Engineer: How does a nanobody grip a helical surface where greasy leucines and isoleucines lie among charged side chains? The target is a rubrerythrin diiron-binding domain-containing protein from Carboxydothermus.

Target: MNLDKLVEMLDKALKDEKEAELFYTEVLKATNDYLVREAFVEARHDEREHIVKISDLYRDLTGKSPVITGVLPEKVTNIKEAVQKAIKGEEAAIRDYLEIINYSTLEKVDRVIYEIRNDEIVHLEKFQALYHTL

Starting nanobody: QVQLQESGGGSVQPGGSLTLSCAASGYTFLVLAMGWFRQAPGKENEGVAAILTNKGSTTYADSVKGRFTISRDNAKDTVYLRMNSLKPEDTAIYYCASSTQKDFSPSVSLYWGQGTQVTVSS

Modelled complex:
Amino acid sequence: MNLDKLVEMLDKALKDEKEAELFYTEVLKATNDYLVREAFVEARHDEREHIVKISDLYRDLTGKSPVITGVLPEKVTNIKEAVQKAIKGEEAAIRDYLEIINYSTLEKVDRVIYEIRNDEIVHLEKFQALYHTL
Amino acid sequence: QVQLQESGGGSVQPGGSLTLSCAASGYTFLVLAMGWFRQAPGKENEGVAAILTNKGSTTYADSVKGRFTISRDNAKDTVYLRMNSLKPEDTAIYYCASSTQKDFSPSVSLYWGQGTQVTVSS
Repeated sequence: MNLDKLVEMLDKALKDEKEAELFYTEVLKATNDYLVREAFVEARHDEREHIVKISDLYRDLTGKSPVITGVLPEKVTNIKEAVQKAIKGEEAAIRDYLEIINYSTLEKVDRVIYEIRNDEIVHLEKFQALYHTL
Repeated sequence: QVQLQESGGGSVQPGGSLTLSCAASGYTFLVLAMGWFRQAPGKENEGVAAILTNKGSTTYADSVKGRFTISRDNAKDTVYLRMNSLKPEDTAIYYCASSTQKDFSPSVSLYWGQGTQVTVSS
């Protein structure tokens, strides 16, 4: 297991989590629909917690705080399309976290990323259910 | 969101061998563990073998250790159960199952195949 590669994977995960947090915030600005808001508030809260957890792993491995740059919010123009984009984003996150678990030989990384991946699966299921109501 | 298809069941004499396969399709990136359960007539489901798709770690029921081997094709979403030295007690319907979690037990939500019959008789 190459430590520098693992750190790169965590960096990418941090950028992706921040992108999701910003995107979910844009969805929340764009609608008053109770069901949509309930799903996205919960997911955004979890994404914020994931950023903290992955940043802690990054500091444990490198002795430095991560720097999250180059992340811009995605514009929301259609709520149904935004939910579909959220679904695809969660699918990608689940794949990427599985890749981290497969690559890492460190028990702490595996335990933390496993918990984060479980949250993303819950998000996927809720977004899929939401999509069918729209 | 995960479909499982078993194959390889059948009848053999005691001491014989069979290999079961289970192919996963659909949202296979959700799968973290795969394995087999079996149910003999009048008995509860028994876990037989499981493999973690991420690390390849395996577990076996005591009754099959040394006789059965679970493996995974890394290029495919397929697991295999090679069953050697089969006994009449191994007669059962074998069900492939998959989990989104590391825990592979009936106490968690599992995706199930339809089952394949294995019969060991003289």

Analyst: It has to cover hydrocarbon while leaving the charges with partners or water. All structures and binding effects here are model predictions, not experimental findings. Numbering runs sequentially along each chain, and each mutant builds on the best design so far, the incumbent.

Engineer: Take nanobody substitutions Asn54→Ala and Gln101→Met. In CDR2, Asn54 rests against target Ile101 and Asn102; in CDR3, Gln101 grazes target Tyr114.

Analyst: Predicted binding is reduced, and no reliable pose emerges. Alanine may cover too little surface, but either substitution could be responsible.

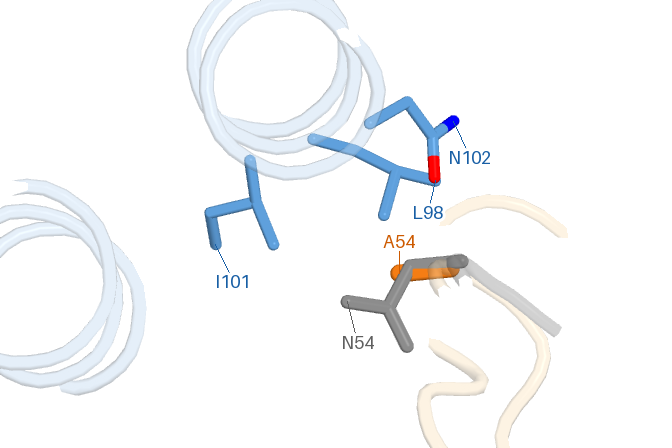
Asn54→Ala beside target Leu98, Ile101 and Asn102, with old side chains gray, new ones orange and target residues blue. Each close-up shows one of several predicted models, with close polar atoms joined by dashes; a bond that most other predictions lack is treated as absent in the text.

Engineer: What about Tyr27→His, Leu32→Phe and Lys55→Tyr? In CDR1, Tyr27 hydrogen-bonds to target Glu91 and lies against it and Leu124, while Leu32 contacts Tyr114. Lys55 in CDR2 pairs with target Asp110 and bonds to the backbone of Ile101 and Ser104.

Analyst: The predicted effect is strongly negative, with placement uncertain. Tyrosine cannot replace lysine's salt bridge, which is one possible cause.

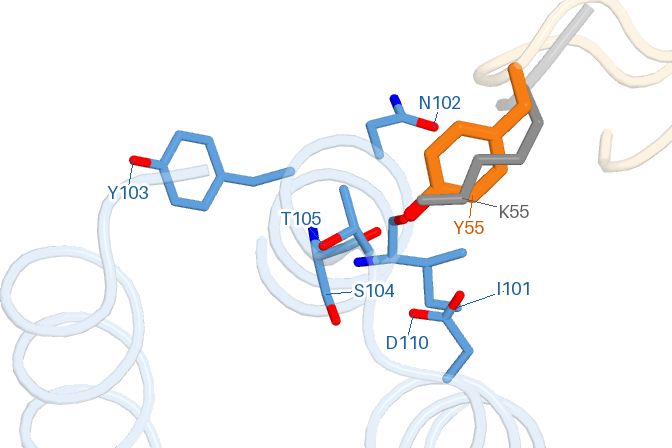
Lys55→Tyr overlaid on the incumbent's pose, near target Ile101, Ser104 and Asp110.

Engineer: And Asn54→Phe, beside target Ile101, with Thr100→Asp? The backbone of Thr100 in CDR3 hydrogen-bonds to target Arg117.

Analyst: This mutant is less likely to bind, by the model, and has no dependable pose. The ring may crowd the helix, or aspartate may disturb the loop.

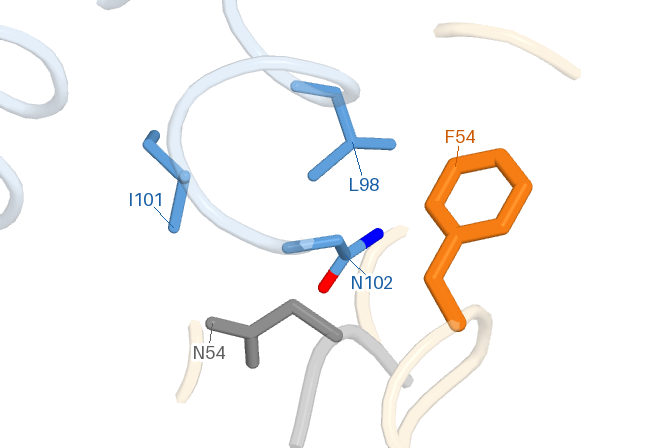
Asn54→Phe near target Leu98, Ile101 and Asn102.

Engineer: Suppose we combine Tyr27→Phe, at target Glu91, and Leu32→Lys, at target Tyr114.

Analyst: The modelled interaction gets much weaker, leaving the geometry unresolved. Removing a bonding hydroxyl and placing a charge near hydrocarbon could both be costly.

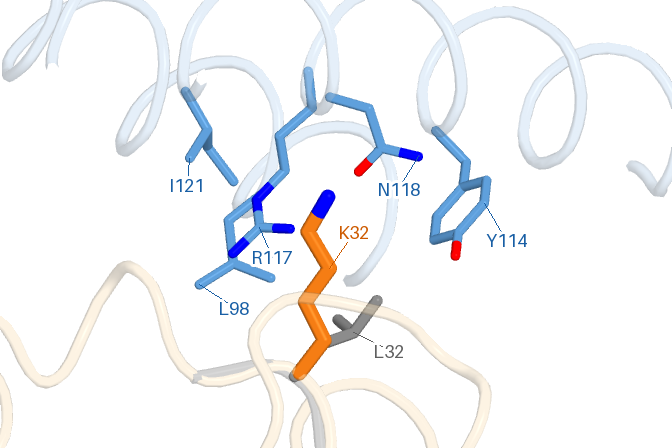
Leu32→Lys overlaid on the incumbent's pose, near target Leu98, Tyr114 and Arg117.

Engineer: How about Tyr27→Asn, Phe29→Gln and Lys55→Arg? Besides the Glu91 and Asp110 partners, this involves Phe29 of CDR1, which covers target Glu91, Ile94 and Arg95 and bonds through its backbone to Arg117.

Analyst: Predicted binding is sharply reduced, without a trustworthy pose. Trading two rings for amides plausibly sacrifices packing, though arginine may also fit poorly.

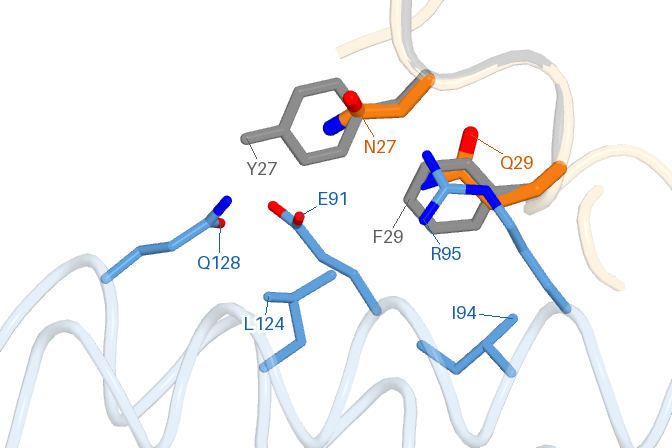
Phe29→Gln and Tyr27→Asn overlaid on the incumbent's pose, near target Glu91, Ile94, Arg95 and Leu124.

Engineer: Consider Val31→Ile and Asp103→Glu. Val31 in CDR1 brushes target Arg117; Asp103 in CDR3 has no lasting contact.

Analyst: Predicted binding is improved, so both enter the incumbent. Ile31 lightly touches target Leu98 as well as Arg117, Glu103 stays unengaged, and Lys55 loses its bond to target Ile101. These contacts do not explain the gain.

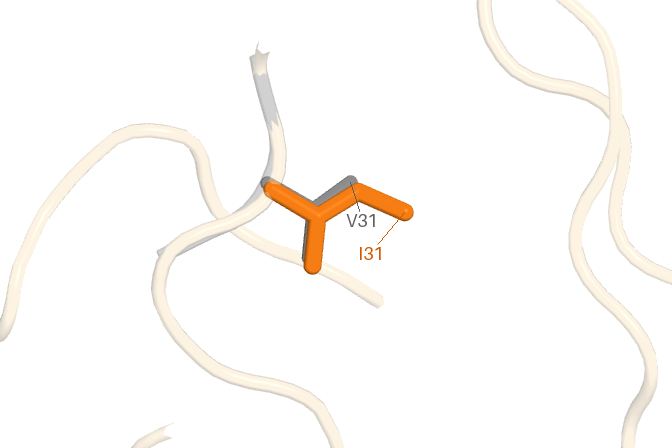
Val31→Ile, with no target residue close enough to be drawn.

Engineer: What of Asn54→Thr, against target Ile101 and Asn102, with Lys102→Asp? Lys102 in CDR3 lies against target Tyr114 and shares a backbone hydrogen bond with it.

Analyst: The pair is predicted to destabilize the complex greatly, and no pose is convincing. Shortening lysine may remove support from the tyrosine ring.

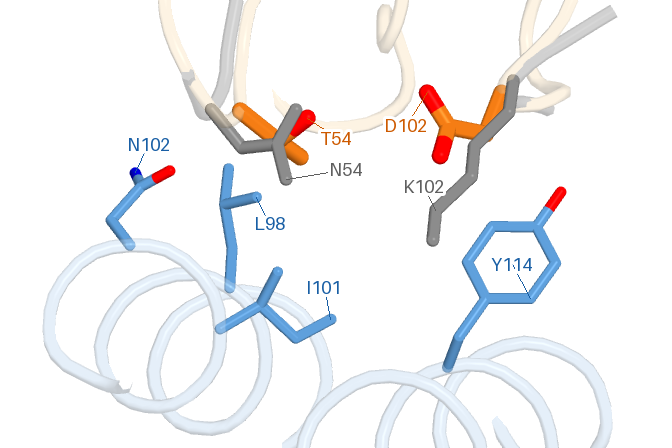
Asn54→Thr and Lys102→Asp near target Leu98, Ile101, Asn102 and Tyr114.

Engineer: And Phe29→Leu, over target Ile94, with Thr100→Lys, at target Arg117?

Analyst: It is far less likely to bind, by the model, and its position is unsettled. Leucine offers less surface than phenylalanine, and lysine may repel the arginine.

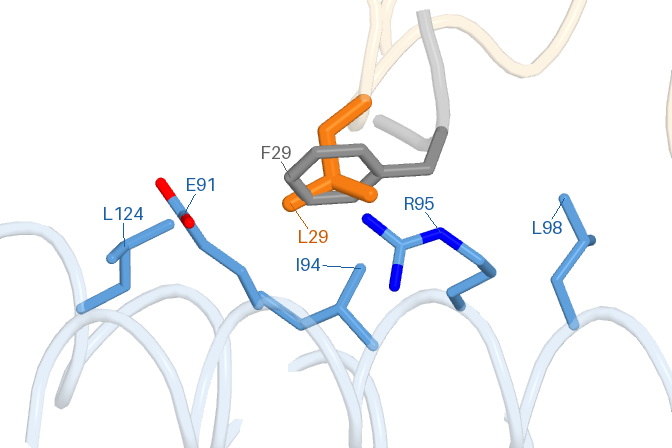
Phe29→Leu near target Glu91, Ile94 and Arg95.

Engineer: Within CDR3, what about Gln101→Leu and Ser109→Lys? Gln101 only skims target Tyr114, and Ser109 has no steady partner.

Analyst: The predicted effect is heavily negative, with no reliable arrangement. Such sparse starting contacts leave the loss unexplained.

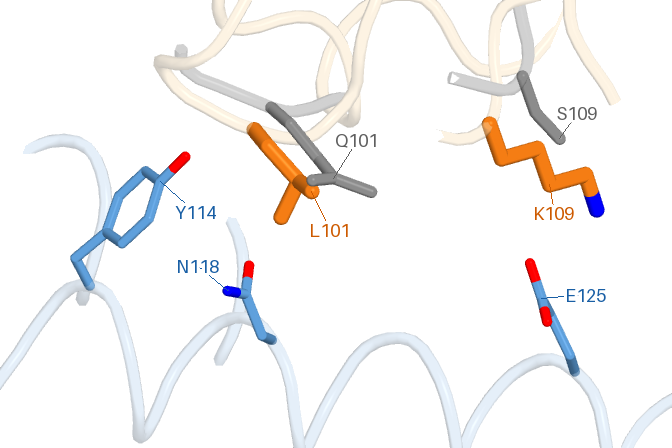
Gln101→Leu and Ser109→Lys near target Tyr114, Asn118 and Glu125.

Engineer: Now take Leu32→Phe, Asn54→Thr and Lys102→Asp together. Leu32 and Lys102 contact target Tyr114, and Asn54 contacts Ile101 and Asn102.

Analyst: The modelled interaction gets stronger, and all three are kept. Phe32 spans target Leu98, Ile101 and Tyr114, while Thr54 adds Leu98 to the old contacts. Asp102 keeps lysine's contacts and adds a hydrogen bond to Tyr114, and Lys55 regains its Ile101 bond.

The other two substitutions fare badly alone as a pair on the same incumbent, so Phe32 makes the difference here, probably by filling the hydrophobic patch. It does not rescue the earlier mutant carrying His27 and Tyr55, so context matters.

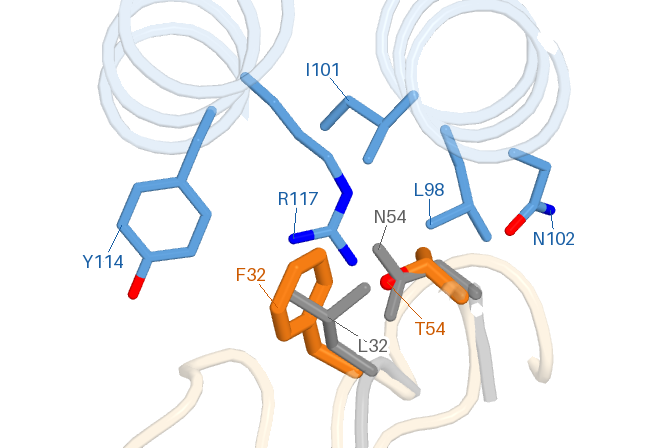
Leu32→Phe and Asn54→Thr near target Leu98, Ile101, Asn102 and Tyr114.

Engineer: What happens with Tyr27→Asn, at target Glu91, and Phe32→Asp, on that patch?

Analyst: Predicted binding is greatly reduced, and the pose becomes uncertain. Burying a carboxylate against hydrocarbon is probably expensive, although losing Tyr27 may contribute.

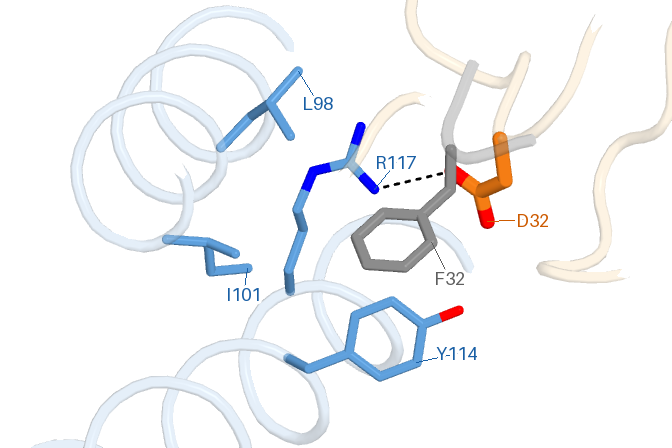
Phe32→Asp near target Leu98, Ile101 and Tyr114.

Engineer: How do Leu30→Thr, Phe32→Tyr and Asp102→Arg fare? Leu30 in CDR1 sits against target Ile94 and Ile121, its backbone bonded to Arg117; the other two meet Tyr114.

Analyst: The modelled interaction gets weaker. Thr30 retains only the backbone bond, Tyr32 loses target Ile101, and Arg102 drops the extra hydrogen bond. Tyr27 gains contacts with target Leu124 and Gln128, apparently too little compensation.

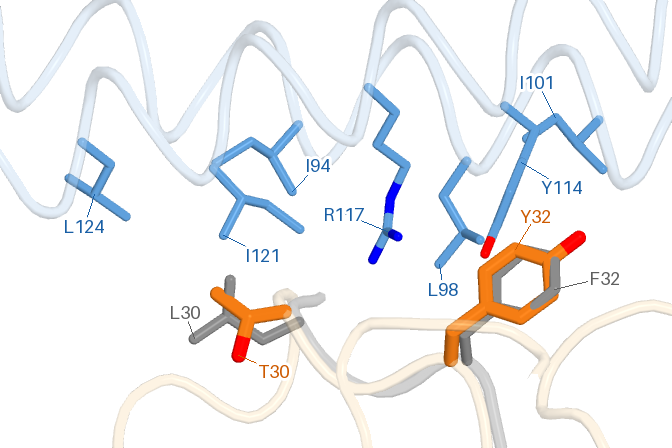
Phe32→Tyr and Leu30→Thr near target Ile94, Leu98, Ile101, Tyr114 and Ile121.

Engineer: And Phe32→Val with Asp102→Ile, again both at target Tyr114?

Analyst: The predicted effect is negative. Both still touch Tyr114, but Val32 misses target Leu98 and Ile101, and Ile102 makes neither hydrogen bond. Hydrophobicity seems insufficient without reach and polar partners.

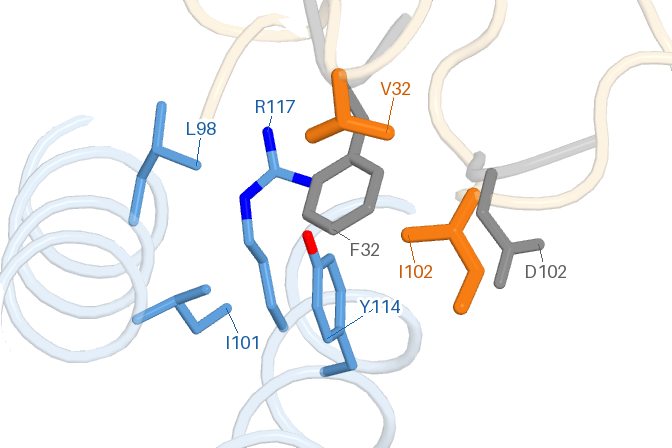
Phe32→Val and Asp102→Ile near target Leu98, Ile101 and Tyr114.

Engineer: Consider Thr53→Val and Ser109→Arg. Thr53 in CDR2 just brushes target Asn102, while Ser109 lacks a partner.

Analyst: These are predicted to stabilize the complex and join the incumbent. Arg109 forms a salt bridge with target Glu125, Val53 also grazes Leu98, and Tyr27 stops packing against Glu91. The bridge is a plausible cause, but charge alone may not suffice, given the earlier mutant with Lys109 and Leu101.

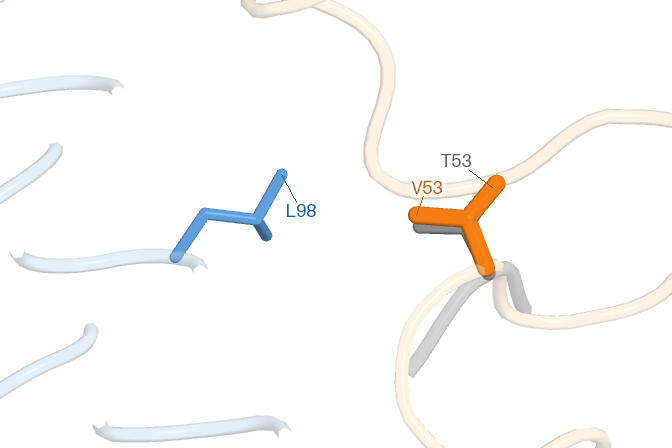
Thr53→Val beside target Leu98.

Engineer: What about Ser57→Thr and Gln101→Arg? Ser57 in CDR2 makes no steady contact, and Gln101 skims target Tyr114.

Analyst: This mutant is more likely to bind, by the model, and both carry forward. Thr57 remains unengaged, Arg101 lightly touches target Tyr114 and Asn118, and Thr100 now rests on Ile121. CDR3 may sit more snugly, though neither substitution can be credited alone.

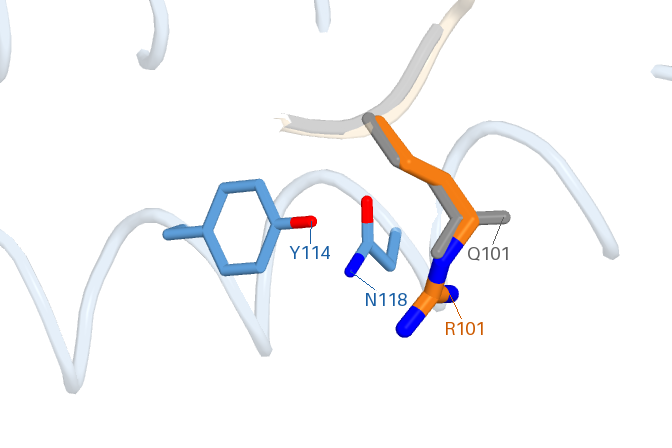
Gln101→Arg near target Tyr114 and Asn118.

Engineer: And Phe29→Asp, over target Glu91, Ile94 and Arg95, with Phe32→Tyr, over Leu98, Ile101 and Tyr114?

Analyst: Predicted binding is severely reduced, with no dependable pose. An earlier Tyr32 mutant keeps its pose, so suspicion falls on Asp29, which removes a ring and brings negative charge near target Glu91.

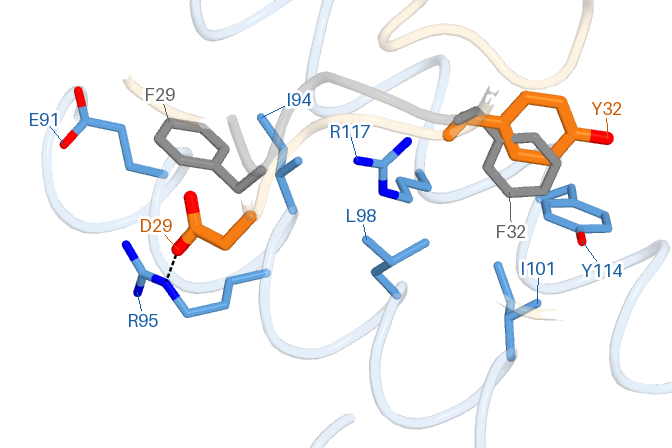
Phe29→Asp and Phe32→Tyr near target Glu91, Ile94, Arg95, Leu98, Ile101 and Tyr114.

Engineer: Which design is best overall?

Analyst: The one carrying Val31→Ile, Leu32→Phe, Thr53→Val, Asn54→Thr, Ser57→Thr, Gln101→Arg, Lys102→Asp, Asp103→Glu and Ser109→Arg. Its predicted binding is greatly improved over the start, and its interface is modelled with confidence.

Final nanobody: QVQLQESGGGSVQPGGSLTLSCAASGYTFLIFAMGWFRQAPGKENEGVAAILVTKGTTTYADSVKGRFTISRDNAKDTVYLRMNSLKPEDTAIYYCASSTRDEFSPSVRLYWGQGTQVTVSS

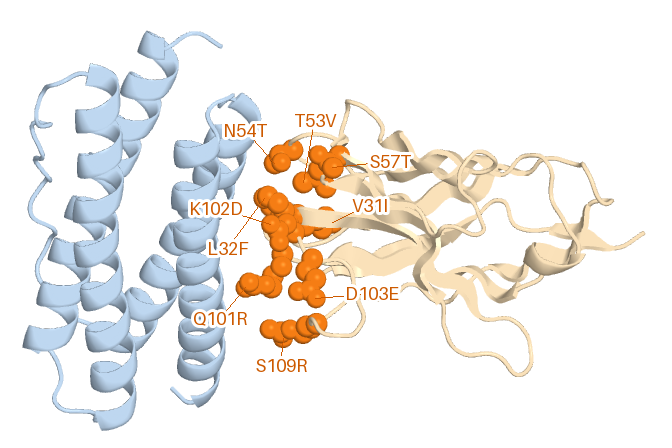
The final complex, with the target pale blue, the nanobody pale orange and side chains that differ from the start as orange spheres.

Engineer: What does this target want from a binder?

Analyst: The predictions favor a hydrophobic CDR1: Phe29 and Leu30 over target Ile94 and Ile121, and Phe32 across Leu98, Ile101 and Tyr114, with compact Thr54 alongside. Backbone bonds from nanobody positions 29, 30 and 100 hold target Arg117. Around this core they favor matched polar groups: Lys55 with target Asp110, Arg109 with Glu125, Asp102 alongside Phe32 at Tyr114, and framework Gln1 with Gln128.

They argue against charged or smaller side chains at 29 and 32, and against shrinking Leu30. Replacing Tyr27 or Lys55 also looks risky, although Tyr27 is not among the final interface's main contacts. Because these substitutions always come in groups, the preferences are most trustworthy in combination.